Side-chain recognition between a minibinder and ATG12

The target is the ubiquitin-like protein ATG12 from Heterotrichida, and the binder is a helical design of 94 residues. All structures and binding outcomes here are computed, and none has been measured.

Target sequence: MEEEPLTTPAAESPIKSPGIDRDDKITVHVKPVGNAPILKKSKFKVSGLEQFNTIITFLRNQIKAKDIFLYINSSFSPPPDAIIGDLFSCFKVGGELIVNYAIVEAWG

Starting design: GPETLILNILGVLGEFEPLDDVKDNFMDIFQLLHRGEKKEKTKAYIREVIKVVERNRKFYEARAYQSQEIKEMVEALKQGKAILEQVLKELDQQ

The two are predicted to dock like this:
């Protein structure tokens, strides 16, 4: 008589990370340049309290490449210890932080 | 190490759009590990994510007969849980 309760997993994103709060998250939109591999999912959320090396480490793993070059606004390559929230404040476009990535060999 | 385990499973989960919310939870785990968050806080969060993964696994496993994609999502969720359990074990060894 009773159907098994249906969980609606897609509607639930509610568990809060204890060290990653609420409105701290910034959407990072990564875009390939040249022959860089295209990621199936090009947007992800990162706390603005994190350093830019978080994005570097993530992309190196996802692209399976150690020789990538990341830059913002078509020209600025942030240092690894730059605070993502600061980069967002300075360079946001449409409420997102756009980060370009390229394979280093494409420039040599 | 624990960080690399999470990064690798993010790639597997990223194959499936319906799992995007679960992937966001794993992304949070990566960030906690990467910045060196307190071990006990990270473990507590991981245990909550395991509950979410199990809820998703049960939901999709009941529907796995419908398509190969759903079967693959179930396998990805099983892998996700196993990875989270391994990360908990490795954090206990620190």
């Amino acid at each position: 008589m009773e159907e098994e309760p249906l969980t609606t997993p897609a509607a639930e994103s509610p568990i809060k990370s204890p060290g990653i709060d609420r409105d701290d998250k910034i959407t990072v939109h990564v875009k390939p340049v040249g022959n860089a591999p295209i990621l199936k999912k090009s947007k992800f959320k990162v706390s603005g309290l994190e350093q830019f090396n978080t994005i570097i480490t993530f992309l190196r793993n996802q692209i399976k490449a150690k020789d990538i070059f990341l830059y913002i606004n078509s020209s600025f390559s942030p240092p690894p210890d730059a605070i993502i929230g600061d980069l967002f404040s300075c360079f946001k476009v449409g409420g997102e932080l756009i980060v370009n990535y390229a394979i280093v060999e494409a420039w040599g | 190490g624990p960080e690399t385990l999470i990064l690798n499973i993010l790639g597997v989960l990223g194959e499936f759009e319906p799992l995007d919310d679960v992937k966001d939870n794993f992304m949070d785990i990566f960030q906690l590990l990467h910045r060196g968050e307190k071990k006990e806080k990270t473990k507590a969060y991981i245990r909550e994510v395991i509950k979410v993964v199990e809820r998703n696994r049960k939901f999709y496993e009941a529907r796995a007969y419908q398509s190969q994609e759903i079967k693959e999502m179930v396998e990805a969720l099983k892998q996700g849980k196993a990875i989270l359990e391994q990360v908990l074990k490795e954090l206990d060894q620190q």

The starting design lays its second helix across the target. Binder M27 rests against target F44 and F58, binder F30 and H34 cover T54 and T57 on a target helix, and binder Q31 hydrogen-bonds to the backbone of target S47. Around them, binder D20, D28 and R35 pair with target K41, K25 and E50, respectively. From helix 1, L7 and N8 meet target N61 and E15 reaches target K40, while helix 3 lies along the target's N-terminal stretch. Each step makes substitutions in the parent sequence, the best binder so far.

1. Variant E15→K gives a loss of predicted affinity. This helix 1 position keeps its backbone hydrogen bond to K40 in a target loop but gives up the salt bridge, which suggests that a negative charge suits the neighborhood better. E15 stays.

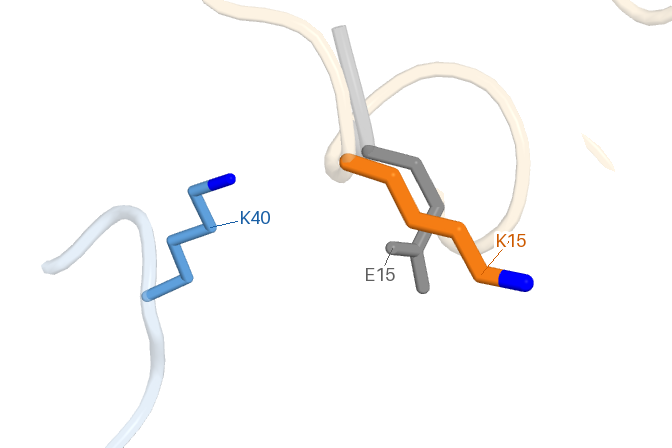
Binder E15→K beside target K40, with the old side chain gray, the new one orange and the target blue. In every panel, a dashed line is a polar contact in that particular model; the text counts only contacts that most of the models share.

2. Computationally, the binder carrying D20→Q/D28→Y binds far less favorably than the parent sequence. The two helix 2 aspartates pair with target K41 and K25, and without them no reliable binding arrangement emerges. Lost charge pairing is a plausible cause, though neither substitution is tested alone.

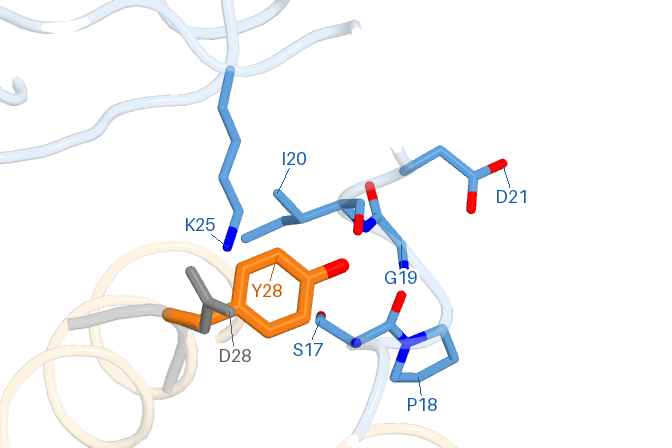
Binder D28→Y near target S17, I20 and K25, with the variant laid onto the earlier pose.

3. For the N25→D/F59→I variant, binding probably improves. On helix 2, N25 only grazes target I15, whereas D25 hydrogen-bonds to target S17. On helix 3, the smaller I59 trades target T7 and P9 for P14. The binder shifts, and its R35 gains a salt bridge to target D21. The credit cannot be divided, and both substitutions enter the parent sequence.

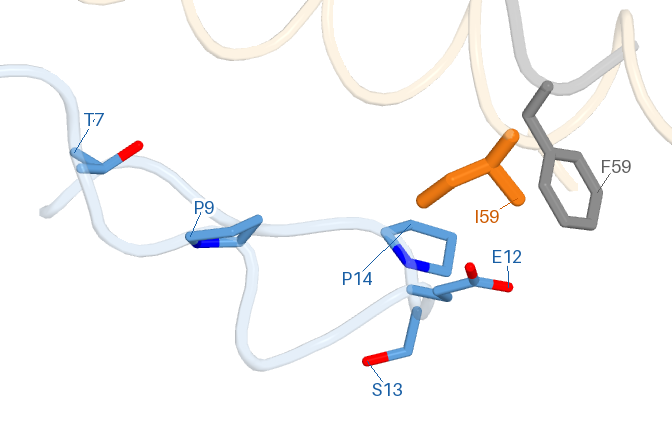
Binder F59→I with target T7, P9 and P14.

4. Carrying R55→I, the binder is expected to attach with about equal firmness. Either side chain leans from helix 3 against target I15, so a hydrocarbon surface seems sufficient, with or without a charge. R55 is retained.

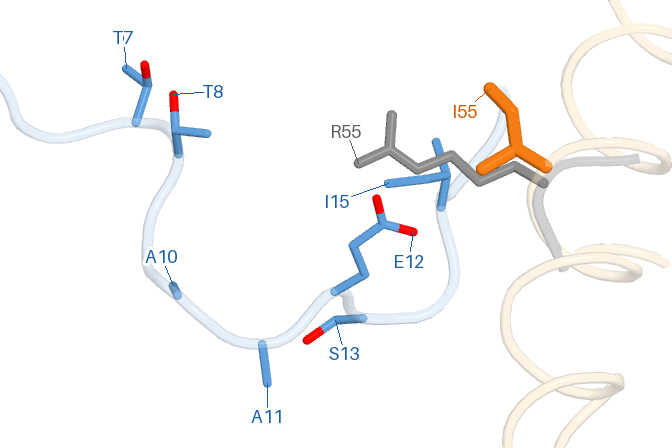
Binder R55→I near target E12, S13 and I15.

5. As far as predicted binding goes, G14→Y is highly detrimental. The helix 1 glycine lies at the edge of contact with target K40 and K41. Tyrosine presses on target K41 and F58, but the binder moves and helix 2 loses contacts, including that of K23 with target K41. The ring may disturb more than it adds, and it is dropped.

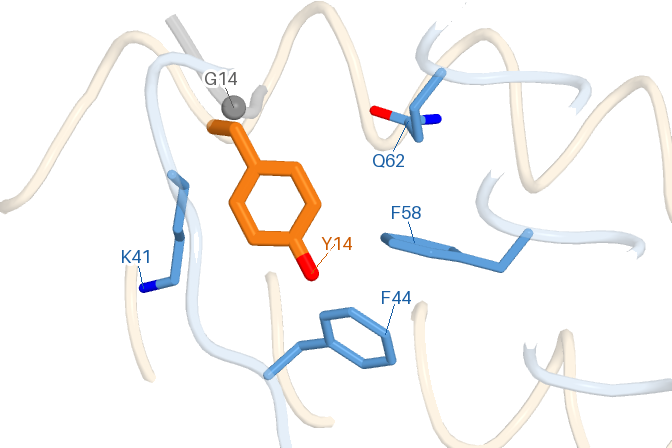
Binder G14→Y among target K41, F44, F58 and Q62.

6. Variant E3→L/G11→I brings a large loss of predicted affinity. The original helix 1 residues only brush target T57 and Q62, respectively, and the variant cannot be placed with confidence. A branched side chain may not fit where glycine sits, but the substitution at position 3 could also contribute. Neither is kept.

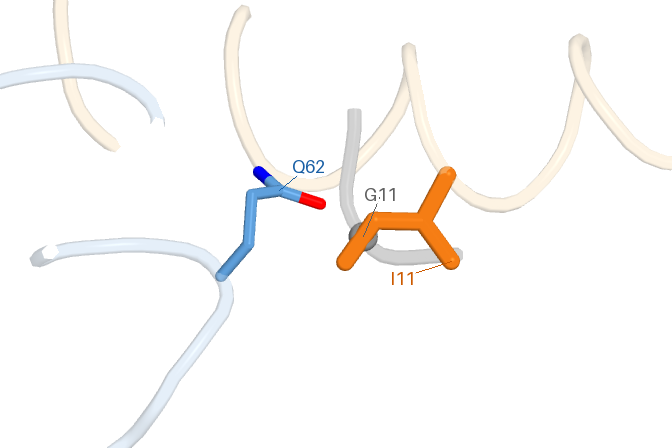
Binder G11→I beside target Q62.

7. Computationally, the binder carrying N8→R compares very unfavorably with the parent sequence. The short amide on helix 1 hydrogen-bonds to target N61, while arginine leaves the complex without a dependable model. Its length or positive charge may be ill suited to this end of the target helix.

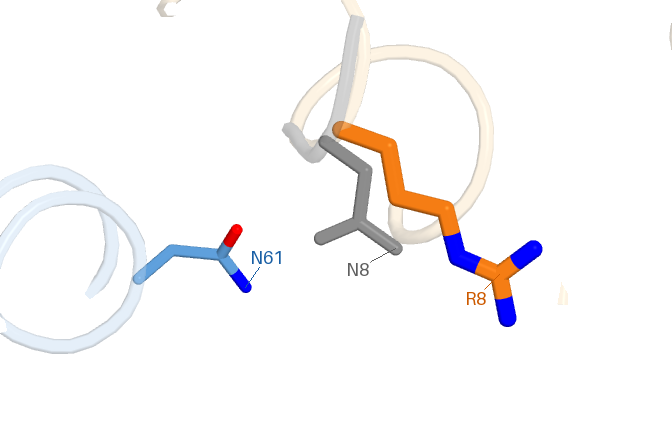
Binder N8→R beside target N61.

8. For the D21→L variant, binding probably deteriorates. The aspartate on binder helix 2 lies against target K16, whereas leucine finds no lasting partner. An acidic group is presumably the better neighbor for that lysine, and it stays.

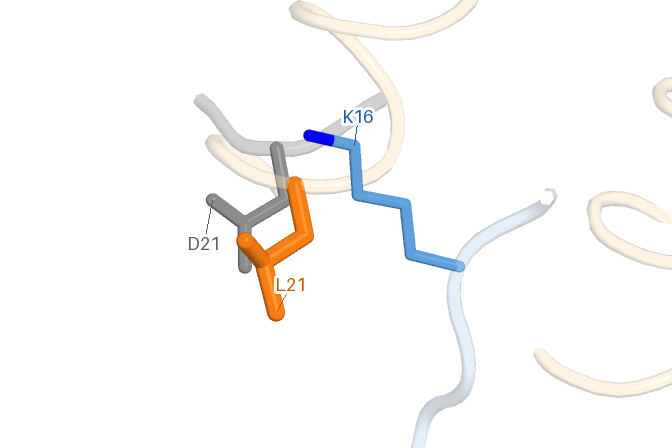
Binder D21→L beside target K16.

9. Carrying G11→Y, the binder is predicted to attach much less firmly. As in step 6, replacing the glycine next to target Q62 leaves the binder's placement uncertain. Here the substitution stands alone, strengthening the inference that helix 1 has little room for bulk at this point. G11 remains.

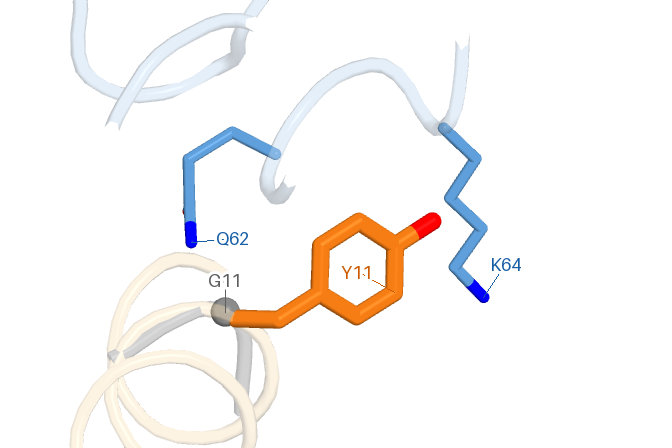
Binder G11→Y near target Q62 and K64, with the variant laid onto the earlier pose.

10. For modelled binding, M27→S/R35→E is severely detrimental. Serine is too short and polar to mimic methionine against target F44 and F58, and glutamate puts a negative charge where arginine pairs with target D21 and E50. Either helix 2 change could explain why no convincing complex forms, and both are discarded.

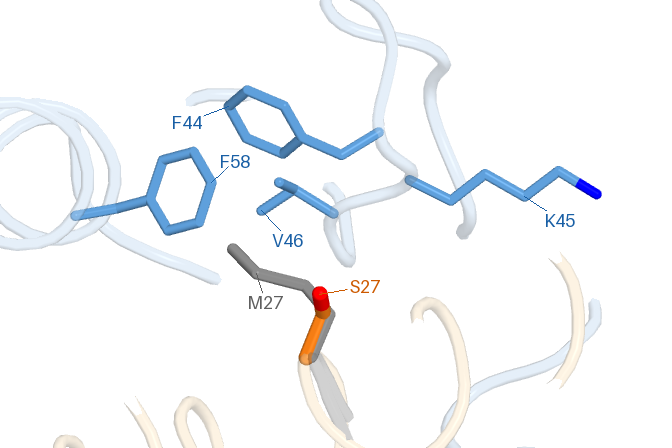
Binder M27→S near target F44, V46 and F58, with the variant laid onto the earlier pose.

11. Variant D25→G yields a gain in predicted affinity. The hydrogen bond to target S17 disappears, and glycine scarcely reaches target R22. As the binder resettles, its D28 pairs with target R22, while its D20 and R35 lose their bridges to target K41 and D21. This exchange does not clearly explain the gain. G25 joins the parent sequence.

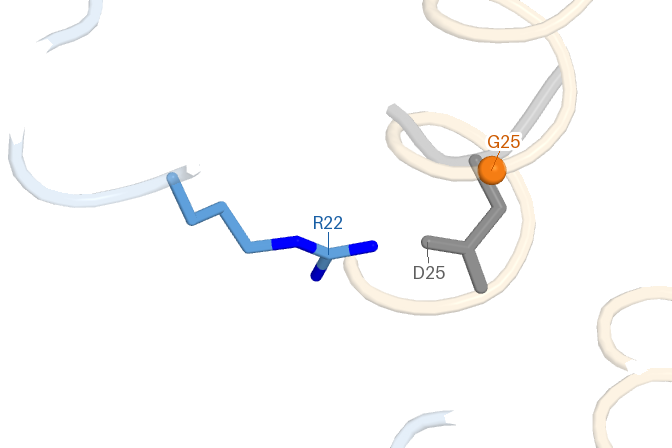
Binder D25→G near target R22, with the old binder laid onto the new pose.

12. Computationally, the binder carrying L10→Y binds less favorably than the parent sequence. On helix 1, tyrosine turns leucine's marginal approach to target F58 and Q62 into close packing. The binder also shifts, its D20 regaining target K41 and its D28 losing target R22. The cost may lie in accommodating the larger ring.

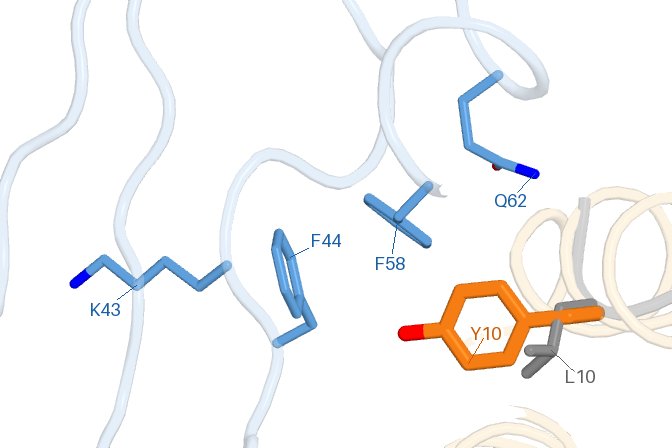
Binder L10→Y near target F58 and Q62, with the old binder laid onto the new pose.

13. For the N8→D/D21→N variant, binding probably deteriorates sharply. Binder D8 keeps the hydrogen bond to target N61 and adds a salt bridge to target K64, while binder N21 picks up target A11 and E12. Elsewhere, binder K23 comes close to the like charge of target K41, and binder D28 loses target R22. These mixed changes hardly account for so large a decline. Neither substitution is kept.

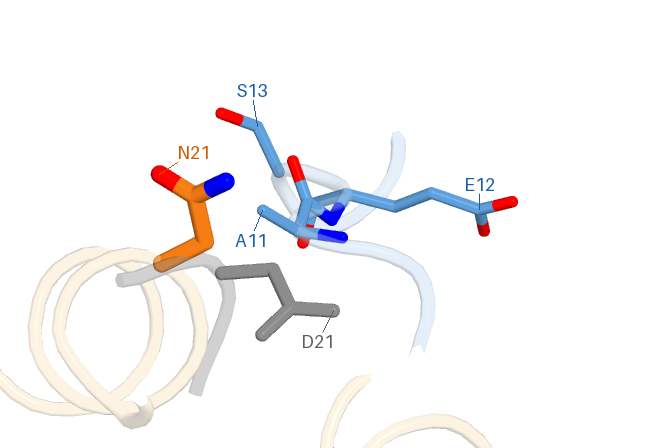
Binder D21→N near target A11 and E12, with the old binder laid onto the new pose.

14. Carrying G14→E, the binder is expected to attach far less firmly. Glutamate forms a salt bridge with target K41, yet binder K23 again loses its contact with that lysine. Since aromatic and acidic replacements both fare badly, the small size of glycine appears to matter, and G14 stays.

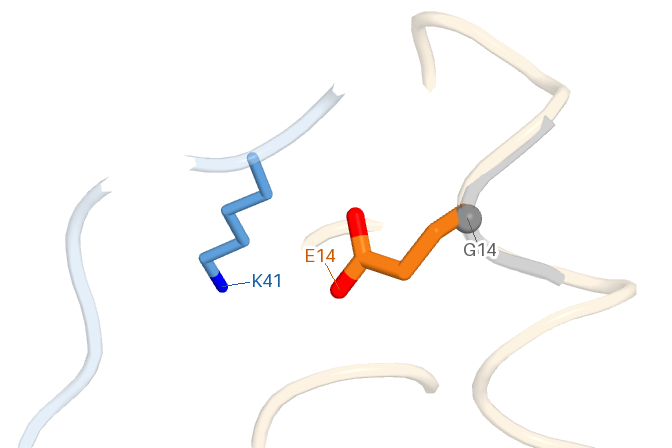
Binder G14→E beside target K41, with the old binder laid onto the new pose.

15. As far as predicted binding goes, Q31→M is detrimental. Methionine preserves the packing of helix 2 against target V46 and E50 but cannot reproduce the amide's hydrogen bonds to the backbone of target K45 and S47. This strand seems to need a polar partner, and Q31 is retained.

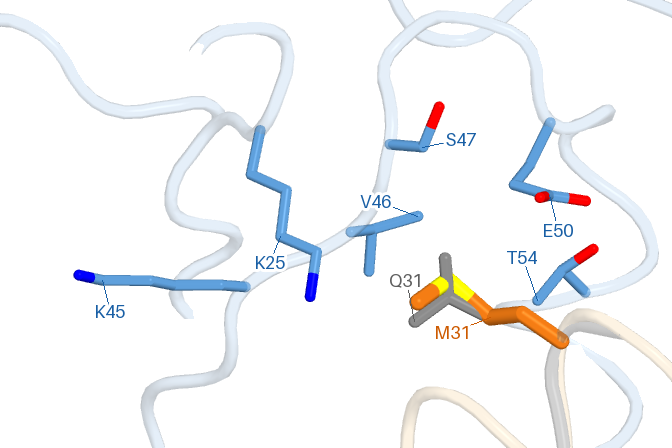
Binder Q31→M near target K45, V46, S47 and E50, with the old binder laid onto the new pose.

16. Variant K23→Y produces a gain in predicted affinity. Both helix 2 side chains lie against target K41, but tyrosine offers a broad, uncharged face that may relieve repulsion. The binder shifts, its D20 and D24 pairing with target K41 and K45 as its D28 releases target R22. Y23 enters the parent sequence.

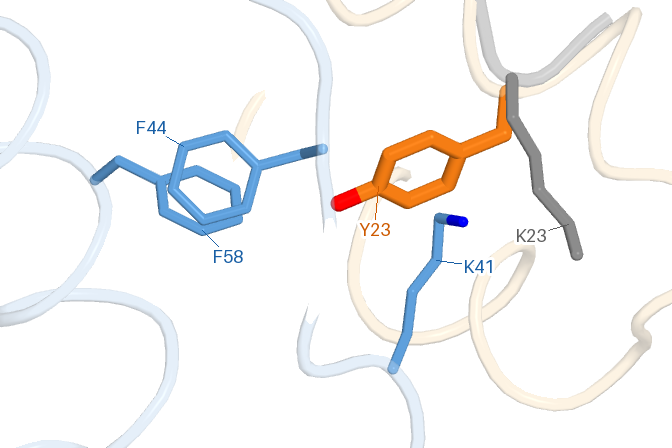
Binder K23→Y near target K41, F44 and F58, with the old binder laid onto the new pose.

17. Computationally, the binder carrying L7→I/F30→L compares very poorly with the parent sequence. Binder L7 fits against target F58 and N61, and binder F30 spans target T54, T57 and F58. The variant finds no trustworthy placement although both replacements are hydrophobic, so shape probably matters at one or both positions.

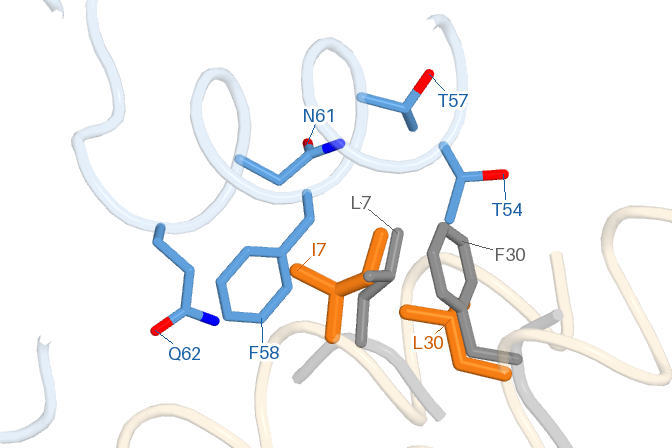
Binder L7→I/F30→L with target T54, T57, F58, N61 and Q62.

18. For the G25→V variant, binding probably persists about unchanged. Glycine now has no stable partner, and valine adds contact with target P14 to no evident benefit. This tolerance suggests that step 11 owes more to removing aspartate than to anything unique about glycine. G25 stays.

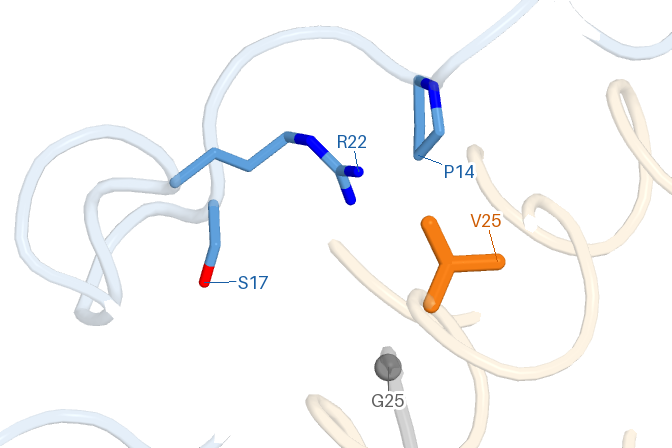
Binder G25→V near target P14, S17 and R22.

The best design is that of step 16. It differs from the start by K23→Y/N25→G/F59→I and is predicted to bind far better, with a confidently modelled interface.

Final design: GPETLILNILGVLGEFEPLDDVYDGFMDIFQLLHRGEKKEKTKAYIREVIKVVERNRKIYEARAYQSQEIKEMVEALKQGKAILEQVLKELDQQ

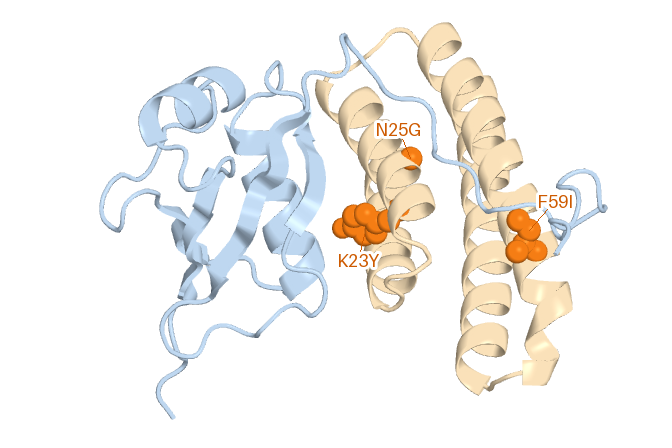
The final complex, with the target pale blue, the binder pale orange and the side chains that differ from the start as orange spheres.

The predictions favor a hydrophobic center of binder L7, M27 and F30 over target F44, T54, T57 and F58, although these positions are altered only in paired substitutions. Beside it they favor amides: binder Q31 for the backbone of target K45 and S47, and binder N8 for target N61. At the rim, acidic binder E15, D20, D24 and D28 face target lysines, binder R35 meets target D21 and E50, and tyrosine at binder position 23 suits target K41 better than lysine does.

The predictions disfavor replacing binder G11 or G14 with larger residues, enlarging binder L10 to tyrosine, and removing or reversing the complementary rim charges. Binder position 25 accepts glycine or valine, and position 55 arginine or isoleucine. Added contact alone is a poor guide, especially along helix 1, where new packing and even new salt bridges accompany weaker predicted binding.